Nanobody mutations at the surface of Wag31

A phenylalanine on an acidic helix marks this site on Wag31, a cell wall synthesis protein of Actinomycetes. The structures and outcomes described here all come from computation, not measurement.

Target sequence: MRIGIFPGMIEGMTPSEIHYIAFRKPPLGKRGYDEDDVDDLLERLERFFRDPAGASMTADDVRKAQFRKPPIGKRGYDTGDVDDFLDQVVNEWPQVKTDQSFPGSHRSAS

Starting nanobody: QVQLVESGGGLVQAGGSLRLSCAASGFSIKFGIAAWYRQAPGKEREWVAAINSNGDIIKYADSVKGRFTISRDNAKNTVYLQMNSLKPEDTAVYYCYVHFLIEYWGQGTQVTVSA

A model of the two together, with the target as the first chain:
């Protein structure tokens, strides 16, 4: 089960209901990304966006992230889904840090 | 160009139906939550419905349960609101909302339900 990494506020939903992300299994005959490696990055991202002042992370860390192949007998996460997700994180990243309304920010725009 | 554009609003008689569409361009809705809000004249904006990124968690305001259905088609990058059994009290500007890291709002579409 994946817990959402970017909590928001919508009436009637809990944070985990809002940002639950589930990556597909790769196509038959393909091995995806190692689940533990992807999960570790997602947990680091969640920690950063919850408290940007308390963590060190950049969009470049996400761009250059590499994931192992899963262990024998495991298929991992679909590489297309993970790549699409991380591309969107990188694409939106600059807007989070400037005069932002992102919930985890402690700084005013002045 | 980054935007959400609502369509499908208009004038309808009470008891009628409308389907609102919300097309995203310049960004993907695939991993974001989507919602509809509405604002009637002289009232605060209120939440109507929400759907998570996977489409498996869906919530409605009590005032619309059983009458409205939110859905999404990630391949078409579009969110929908099917509105049935419309009442005059449903008259409002309806806004589409998507949130991943940042928030995206549409400009709204007017729905008017006549008695």
């Amino acid at each position: 089960m994946r817990i959402g990494i970017f909590p928001g506020m919508i009436e009637g939903m809990t944070p985990s209901e809002i940002h639950y992300i589930a990556f597909r299994k790769p196509p038959l005959g393909k091995r995806g990304y190692d689940e533990d490696d992807v999960d570790d990055l997602l947990e680091r991202l969640e920690r950063f966006f919850r408290d940007p002042a308390g963590a060190s992370m950049t969009a470049d860390d996400v761009r250059k992230a590499q994931f192992r192949k899963p262990p024998i007998g495991k298929r991992g996460y679909d590489t297309g889904d993970v790549d699409d997700f991380l591309d969107q994180v990188v694409n939106e990243w600059p807007q989070v840090k400037t005069d932002q309304s992102f919930p985890g920010s402690h700084r005013s725009a002045s | 160009q980054v935007q959400l554009v609502e369509s499908g609003g208009g004038l309808v008689q009470a008891g009628g139906s409308l389907r609102l569409s919300c097309a995203a361009s310049g960004f993907s809705i695939k991993f974001g939550i989507a919602a509809w809000y509405r604002q009637a004249p002289g009232k605060e904006r209120e939440w109507v419905a929400a759907i998570n990124s996977n489409g498996d968690i869906i919530k409605y305001a009590d005032s619309v349960k059983g009458r409205f259905t939110i859905s999404r088609d990630n391949a078409k990058n579009t969110v929908y609101l099917q509105m049935n059994s419309l009442k005059p009290e449903d008259t409002a500007v309806y806004y589409c909302y998507v949130h991943f890291l940042i928030e995206y709002w549409g400009q709204g579409t007017q729905v008017t339900v006549s008695a």

Numbering runs sequentially along each chain, without an antibody numbering scheme. All mutations are in the binder. Each mutant is built on and compared with the template, the best design so far, which changes only when a mutant improves on it.

1. What is the predicted verdict on Ile57Ser in CDR2? Result: Neutral. Isoleucine rests against target Met13 and Glu17, while the smaller serine keeps only Glu17. Binder Asn54 picks up target Tyr20. Either that compensates, or the Met13 contact contributes little.

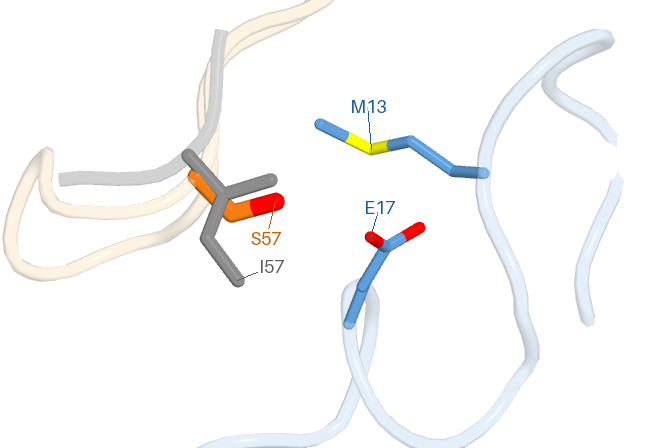
Ile57Ser beside target Met13 and Glu17, with the old side chain gray, the new one orange and target residues blue. Dashes in these pictures mark polar contacts in a single prediction; the description keeps to bonds found in a majority of the models.

2. Is Phe100Trp in CDR3 expected to hold the target more firmly than the template does? Result: No, far less firmly. Phenylalanine sits among target Phe6, Phe85, Gln88, Val89 and Glu92. With tryptophan, the complex cannot be placed reliably, so its contacts are unknown. The larger ring may not fit.

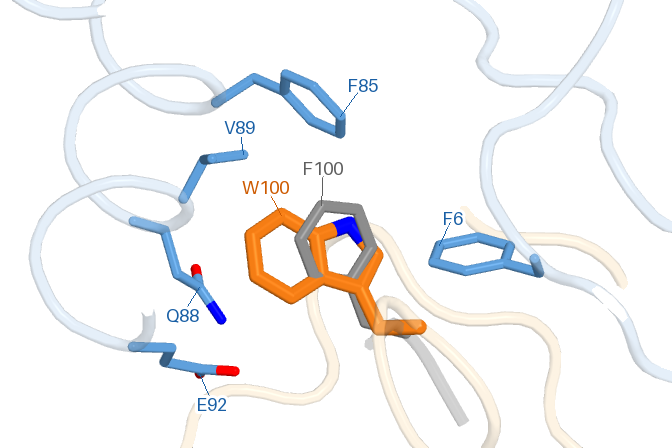
Phe100Trp with target Phe6, Phe85, Gln88, Val89 and Glu92.

3. Does Ile102Tyr in CDR3 make a better predicted binder? Result: No, a worse one. Isoleucine lies against target Glu92, Gln95 and Val96, and its backbone hydrogen-bonds to Glu92. Tyrosine loses that bond and only grazes target residues 92 to 95, suggesting that the ring settles poorly here.

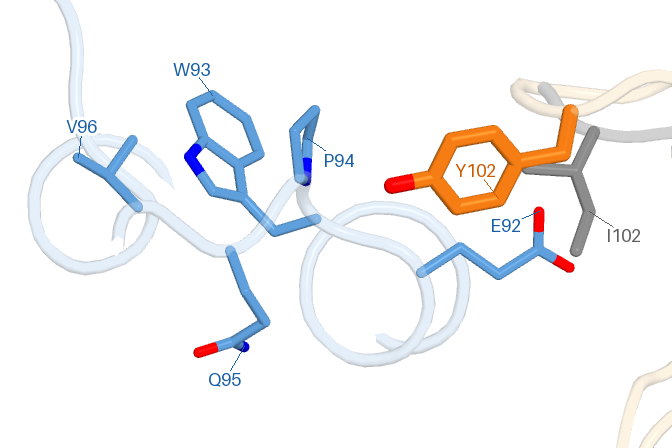
Ile102Tyr with target Glu92 through Val96.

4. Does Ile51Val/Ser53Thr in CDR2 improve modelled recognition of the target? Result: No, recognition worsens. Either residue at 51 only brushes target Met13. Serine at 53 skims target Tyr20 and Ile21, whereas threonine hydrogen-bonds to the Tyr20 backbone. These contacts do not explain the decline.

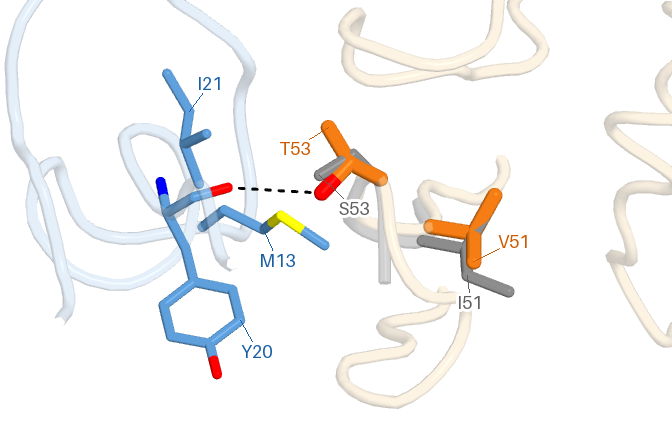
Ile51Val/Ser53Thr near target Met13, Tyr20 and Ile21.

5. What is the computed verdict on Gly32Ser/Ile102Arg, in CDR1 and CDR3? Result: Beneficial, and this mutant becomes the template. Glycine has no lasting contact, but serine hydrogen-bonds to target Gln88, as the backbone of binder Phe31 now does too. Arginine keeps the backbone bond and packing with target Glu92 but gives up Gln95 and Val96, and binder Tyr104 lets go of Glu92. The added bonds may help, as may positive charge near an acidic helix, though arginine forms no salt bridge. Neither mutation can be credited alone.

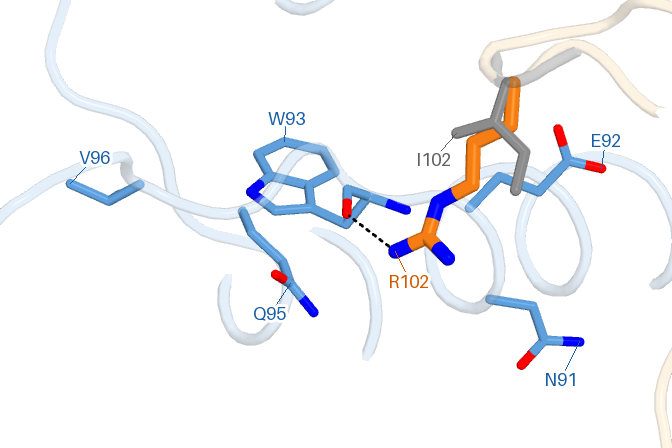
Ile102Arg with target Asn91, Glu92, Trp93, Gln95 and Val96.

6. Should His99Val in CDR3 tighten binding, according to the prediction? Result: Yes, and it joins Ser32 and Arg102 in the template. Histidine touches target Gly8, while valine meets Pro7, and binder Phe100 gains target Ile5. A compact nonpolar side chain plausibly seats CDR3 better against this hydrophobic loop, even though binder Ile57 and Tyr97 lose target Met13 and Ile10, respectively.

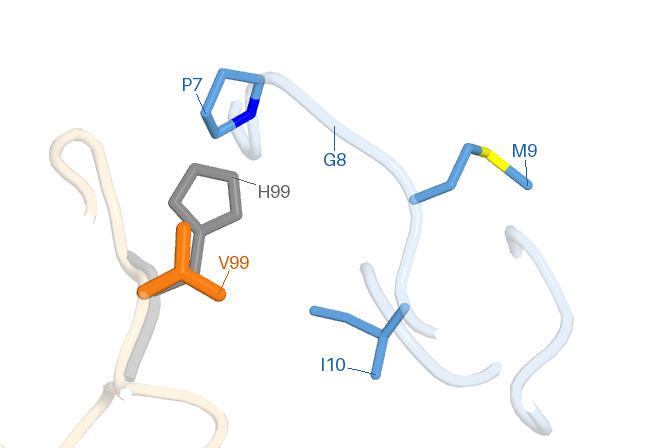
His99Val beside target Pro7, Gly8, Met9 and Ile10.

7. Is Phe31Val/Ile57His, in CDR1 and CDR2, predicted to be a better binder? Result: No, a far worse one. Phe31 spans target Ile21, Phe23, Asp81, Asp84 and Phe85, but valine reaches only Phe85 and Gln88. Histidine adds target Met13 to the Glu17 contact. The binder shifts, breaking the salt bridge from its Lys30 to target Asp81 and the bond from its Ser32 to Gln88. Losing the ring is a likely cause, though histidine may contribute.

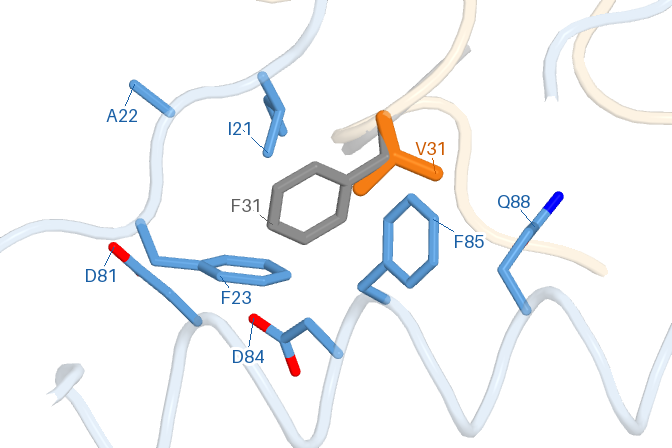
Phe31Val with target Ile21, Phe23, Asp81, Asp84, Phe85 and Gln88.

8. Does Phe100Leu confer better predicted recognition? Result: No, recognition worsens sharply. Leucine retains target Ile5, Phe85 and Gln88 but loses Phe6, Val89 and Glu92. Hydrophobicity alone seems insufficient: with tryptophan also faring badly, the pocket appears to favor phenylalanine's size and flat shape.

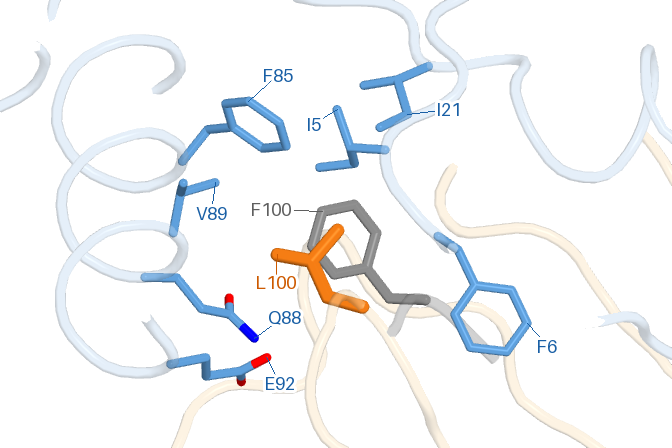
Phe100Leu among target Ile5, Phe6, Phe85, Gln88, Val89 and Glu92.

9. What is the modelled verdict on Ile33Tyr in CDR1? Result: Detrimental. Isoleucine nestles among target Phe6, Ile10, Met13 and Ile18. Tyrosine loses Phe6 but hydrogen-bonds to the target backbone from Glu17 through Tyr20. Those bonds may not repay the cost of fitting a large, polar-tipped ring into a nonpolar patch.

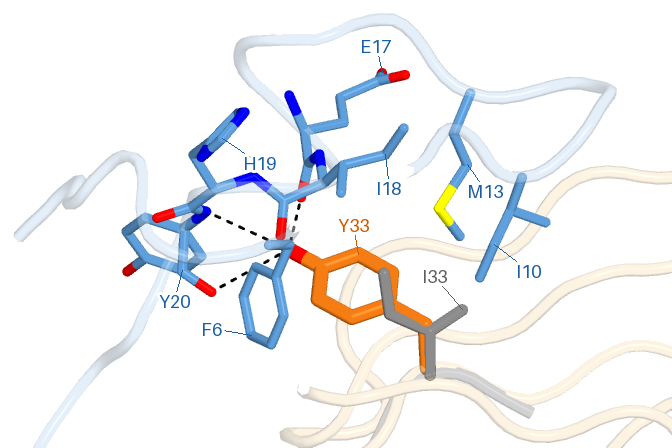
Ile33Tyr with target Phe6, Ile10, Met13 and Glu17 through Tyr20.

10. Would Ile57Met/Arg102Met be expected to grip the target more firmly? Result: No, less firmly. Both methionines keep the old contacts, with Met57 adding target Met13 and Met102 adding target Gln95. The contacts therefore offer no explanation. Losing positive charge near Glu92 could matter, but the pair does not isolate it.

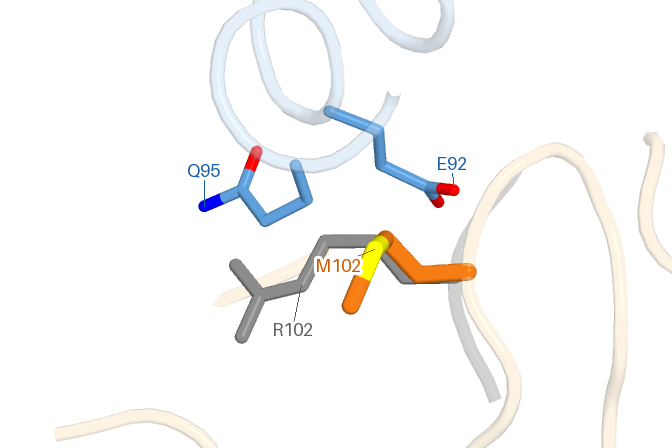
Arg102Met beside target Glu92 and Gln95.

11. Does Phe100Ser make a better binder in the prediction? Result: No, a much worse one. Serine hydrogen-bonds to target Glu92 but gives up all of the ring's packing. Binder Ser32 and Arg102 also lose their bonds to target Gln88 and Glu92, respectively. Filling this pocket apparently supports the neighboring interactions too.

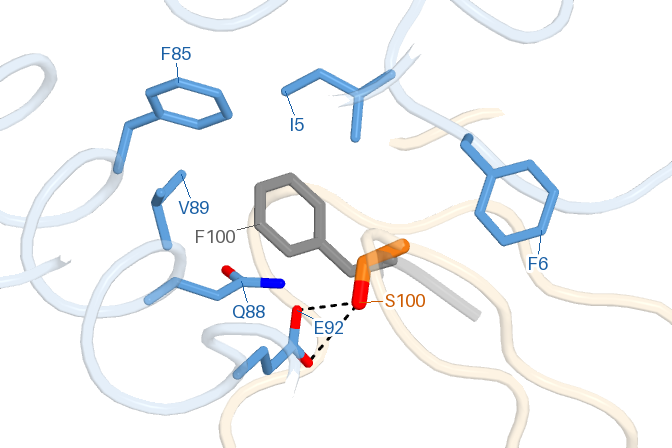
Phe100Ser with target Ile5, Phe6, Phe85, Gln88, Val89 and Glu92.

12. Does Phe31Tyr/Asn52Arg, in CDR1 and CDR2, improve computed recognition? Result: No, recognition is far worse. Tyrosine hydrogen-bonds to target Asp84 but loses Ile21, Phe23 and Asp81, and binder Lys30 loses its Asp81 salt bridge. Where asparagine hardly meets the target, arginine bonds to the Glu17 backbone and lies against Tyr20. The hydroxyl may draw the ring away from its nonpolar partners, although arginine could share responsibility.

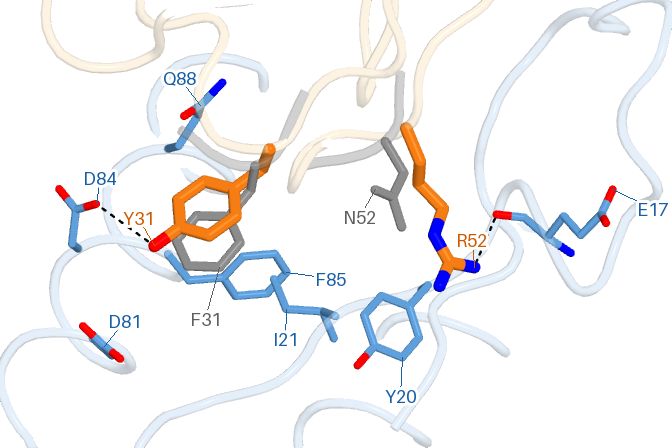
Phe31Tyr/Asn52Arg with target Glu17, Tyr20, Ile21, Asp81, Asp84 and Phe85.

13. What verdict does the prediction give Arg102Phe? Result: Strongly detrimental. The backbone bond to target Glu92 survives, but the packing against it and the positive charge are gone. That modest contact change hardly explains so large a drop. Together with the earlier tyrosine, it suggests that aromatic rings suit this position poorly.

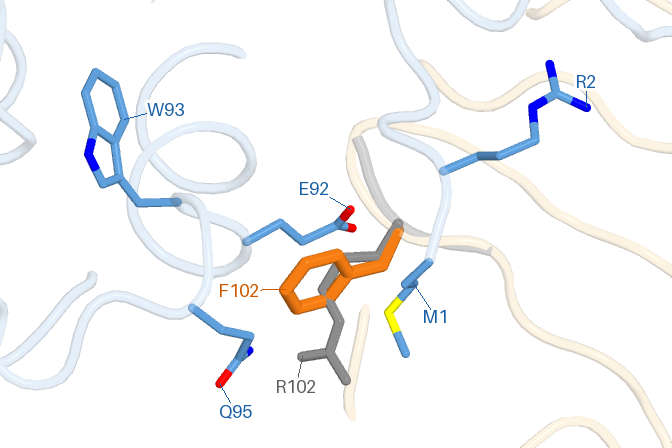
Arg102Phe near target Met1, Arg2, Glu92, Trp93 and Gln95.

14. Is Phe27Gln/Phe31Leu in CDR1 predicted to bind more firmly? Result: No, far less firmly. Glutamine turns a glancing contact with target Glu92 into a hydrogen bond. Leucine touches target Asp84, Phe85 and Gln88 but misses Ile21, Phe23 and Asp81. Binder Ser28 loses its bond to Gln88, and Lys30 its salt bridge to Asp81. Either mutation could be unsettling CDR1.

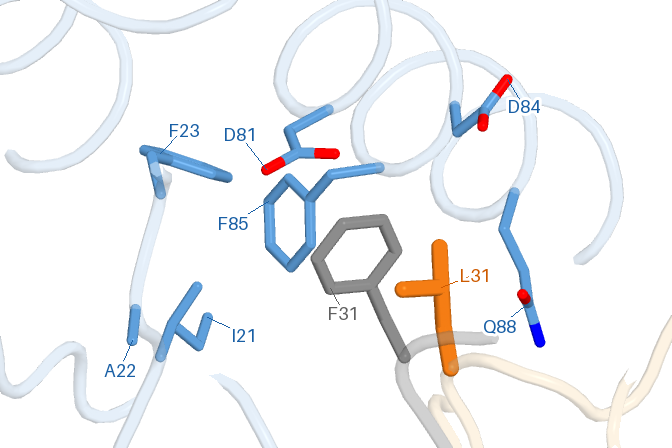
Phe31Leu with target Ile21, Phe23, Asp81, Asp84, Phe85 and Gln88.

15. Does Phe27Trp/Arg102Pro make a better modelled binder? Result: No, a far worse one. Tryptophan, like phenylalanine, merely grazes the target. Proline still touches target Glu92 but has no backbone NH to donate, and the hydrogen bond disappears. Binder Ile33 and Phe100 also lose target Phe6 and Ile5, respectively. Proline is a plausible cause, but it is not tested alone.

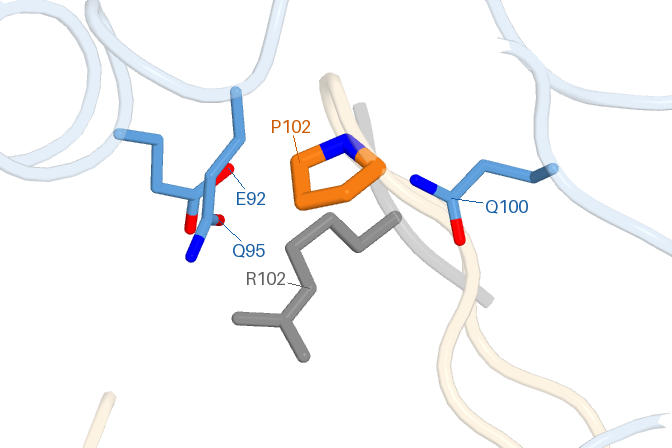
Arg102Pro near target Glu92, Gln95 and Gln100.

16. Is Ser28Thr/Phe31Ser in CDR1 expected to improve recognition? Result: No, recognition falls steeply. Threonine preserves the backbone bond to target Gln88. Serine at 31 adds a hydrogen bond to Gln88 but, of the ring's packing partners, keeps only target Phe85. The lost packing is the likelier explanation.

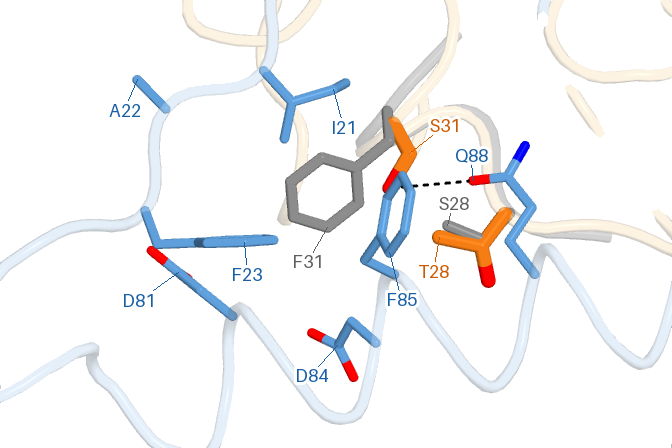
Ser28Thr/Phe31Ser with target Ile21, Phe23, Asp81, Asp84, Phe85 and Gln88.

17. What is the predicted verdict on Ile33Val/Arg102Asn? Result: Neutral, so the template stays. Valine keeps target Ile10, Met13 and Ile18 while losing Phe6. Asparagine preserves both the packing and the backbone bond with target Glu92, and binder Trp47 gains a bond to the target Glu11 backbone. Positive charge at 102 thus seems dispensable, at least in this pairing.

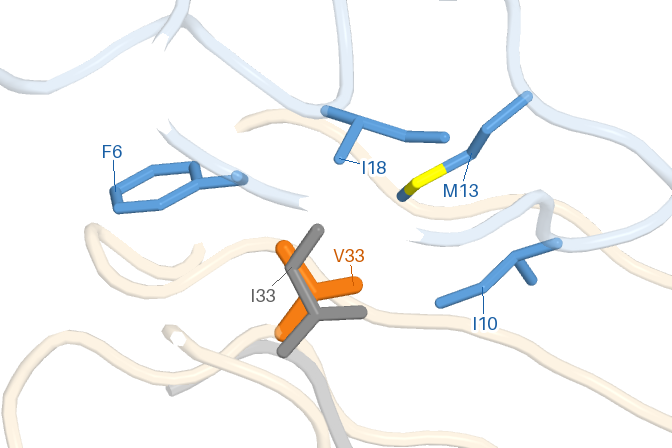
Ile33Val with target Phe6, Ile10, Met13 and Ile18.

The best design overall is Gly32Ser/His99Val/Ile102Arg. It is predicted to bind far better than the starting nanobody, with a confidently modelled interface.

Final nanobody: QVQLVESGGGLVQAGGSLRLSCAASGFSIKFSIAAWYRQAPGKEREWVAAINSNGDIIKYADSVKGRFTISRDNAKNTVYLQMNSLKPEDTAVYYCYVVFLREYWGQGTQVTVSA

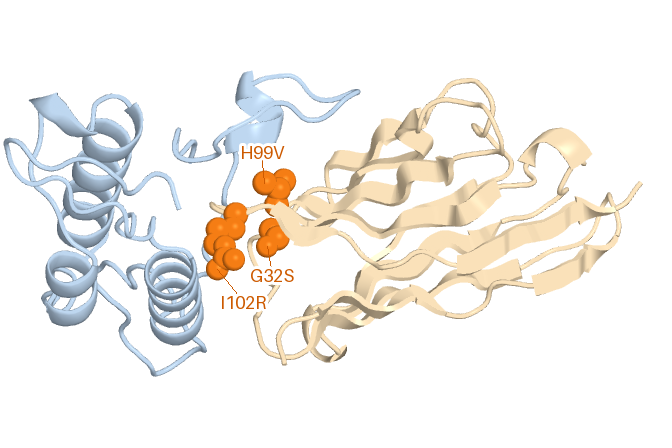
The final complex, with the target pale blue, the binder pale orange and side chains that differ from the start as orange spheres.

For this target, the predictions favor a phenylalanine on either side of target Phe85. Binder Phe100 fills the pocket that includes Ile5, Phe6 and Val89, where larger, aliphatic and small polar replacements all fare much worse. Binder Phe31 reaches target Ile21 and Phe23, and every mutant lacking it drops sharply, though each carries a second mutation. Around these rings, the favored binder side chains are aliphatic: Val99 against target Pro7, isoleucine or perhaps valine at 33 against Ile10, Met13 and Ile18, and Leu101, never varied, against Phe49 and Val89.

The favored design also hydrogen-bonds to target Gln88 through binder residues 28, 31 and 32, and to Glu92 through the backbone of 101 and 102. Arginine suits 102, and asparagine appears tolerated. The binder's unvaried Lys30 pairs with target Asp81 and Asp84, and its Lys59 with Glu17. The predictions argue against aromatic rings or, less certainly, proline at 102, against tyrosine at 33, and against trading well-fitted nonpolar packing for extra hydrogen bonds.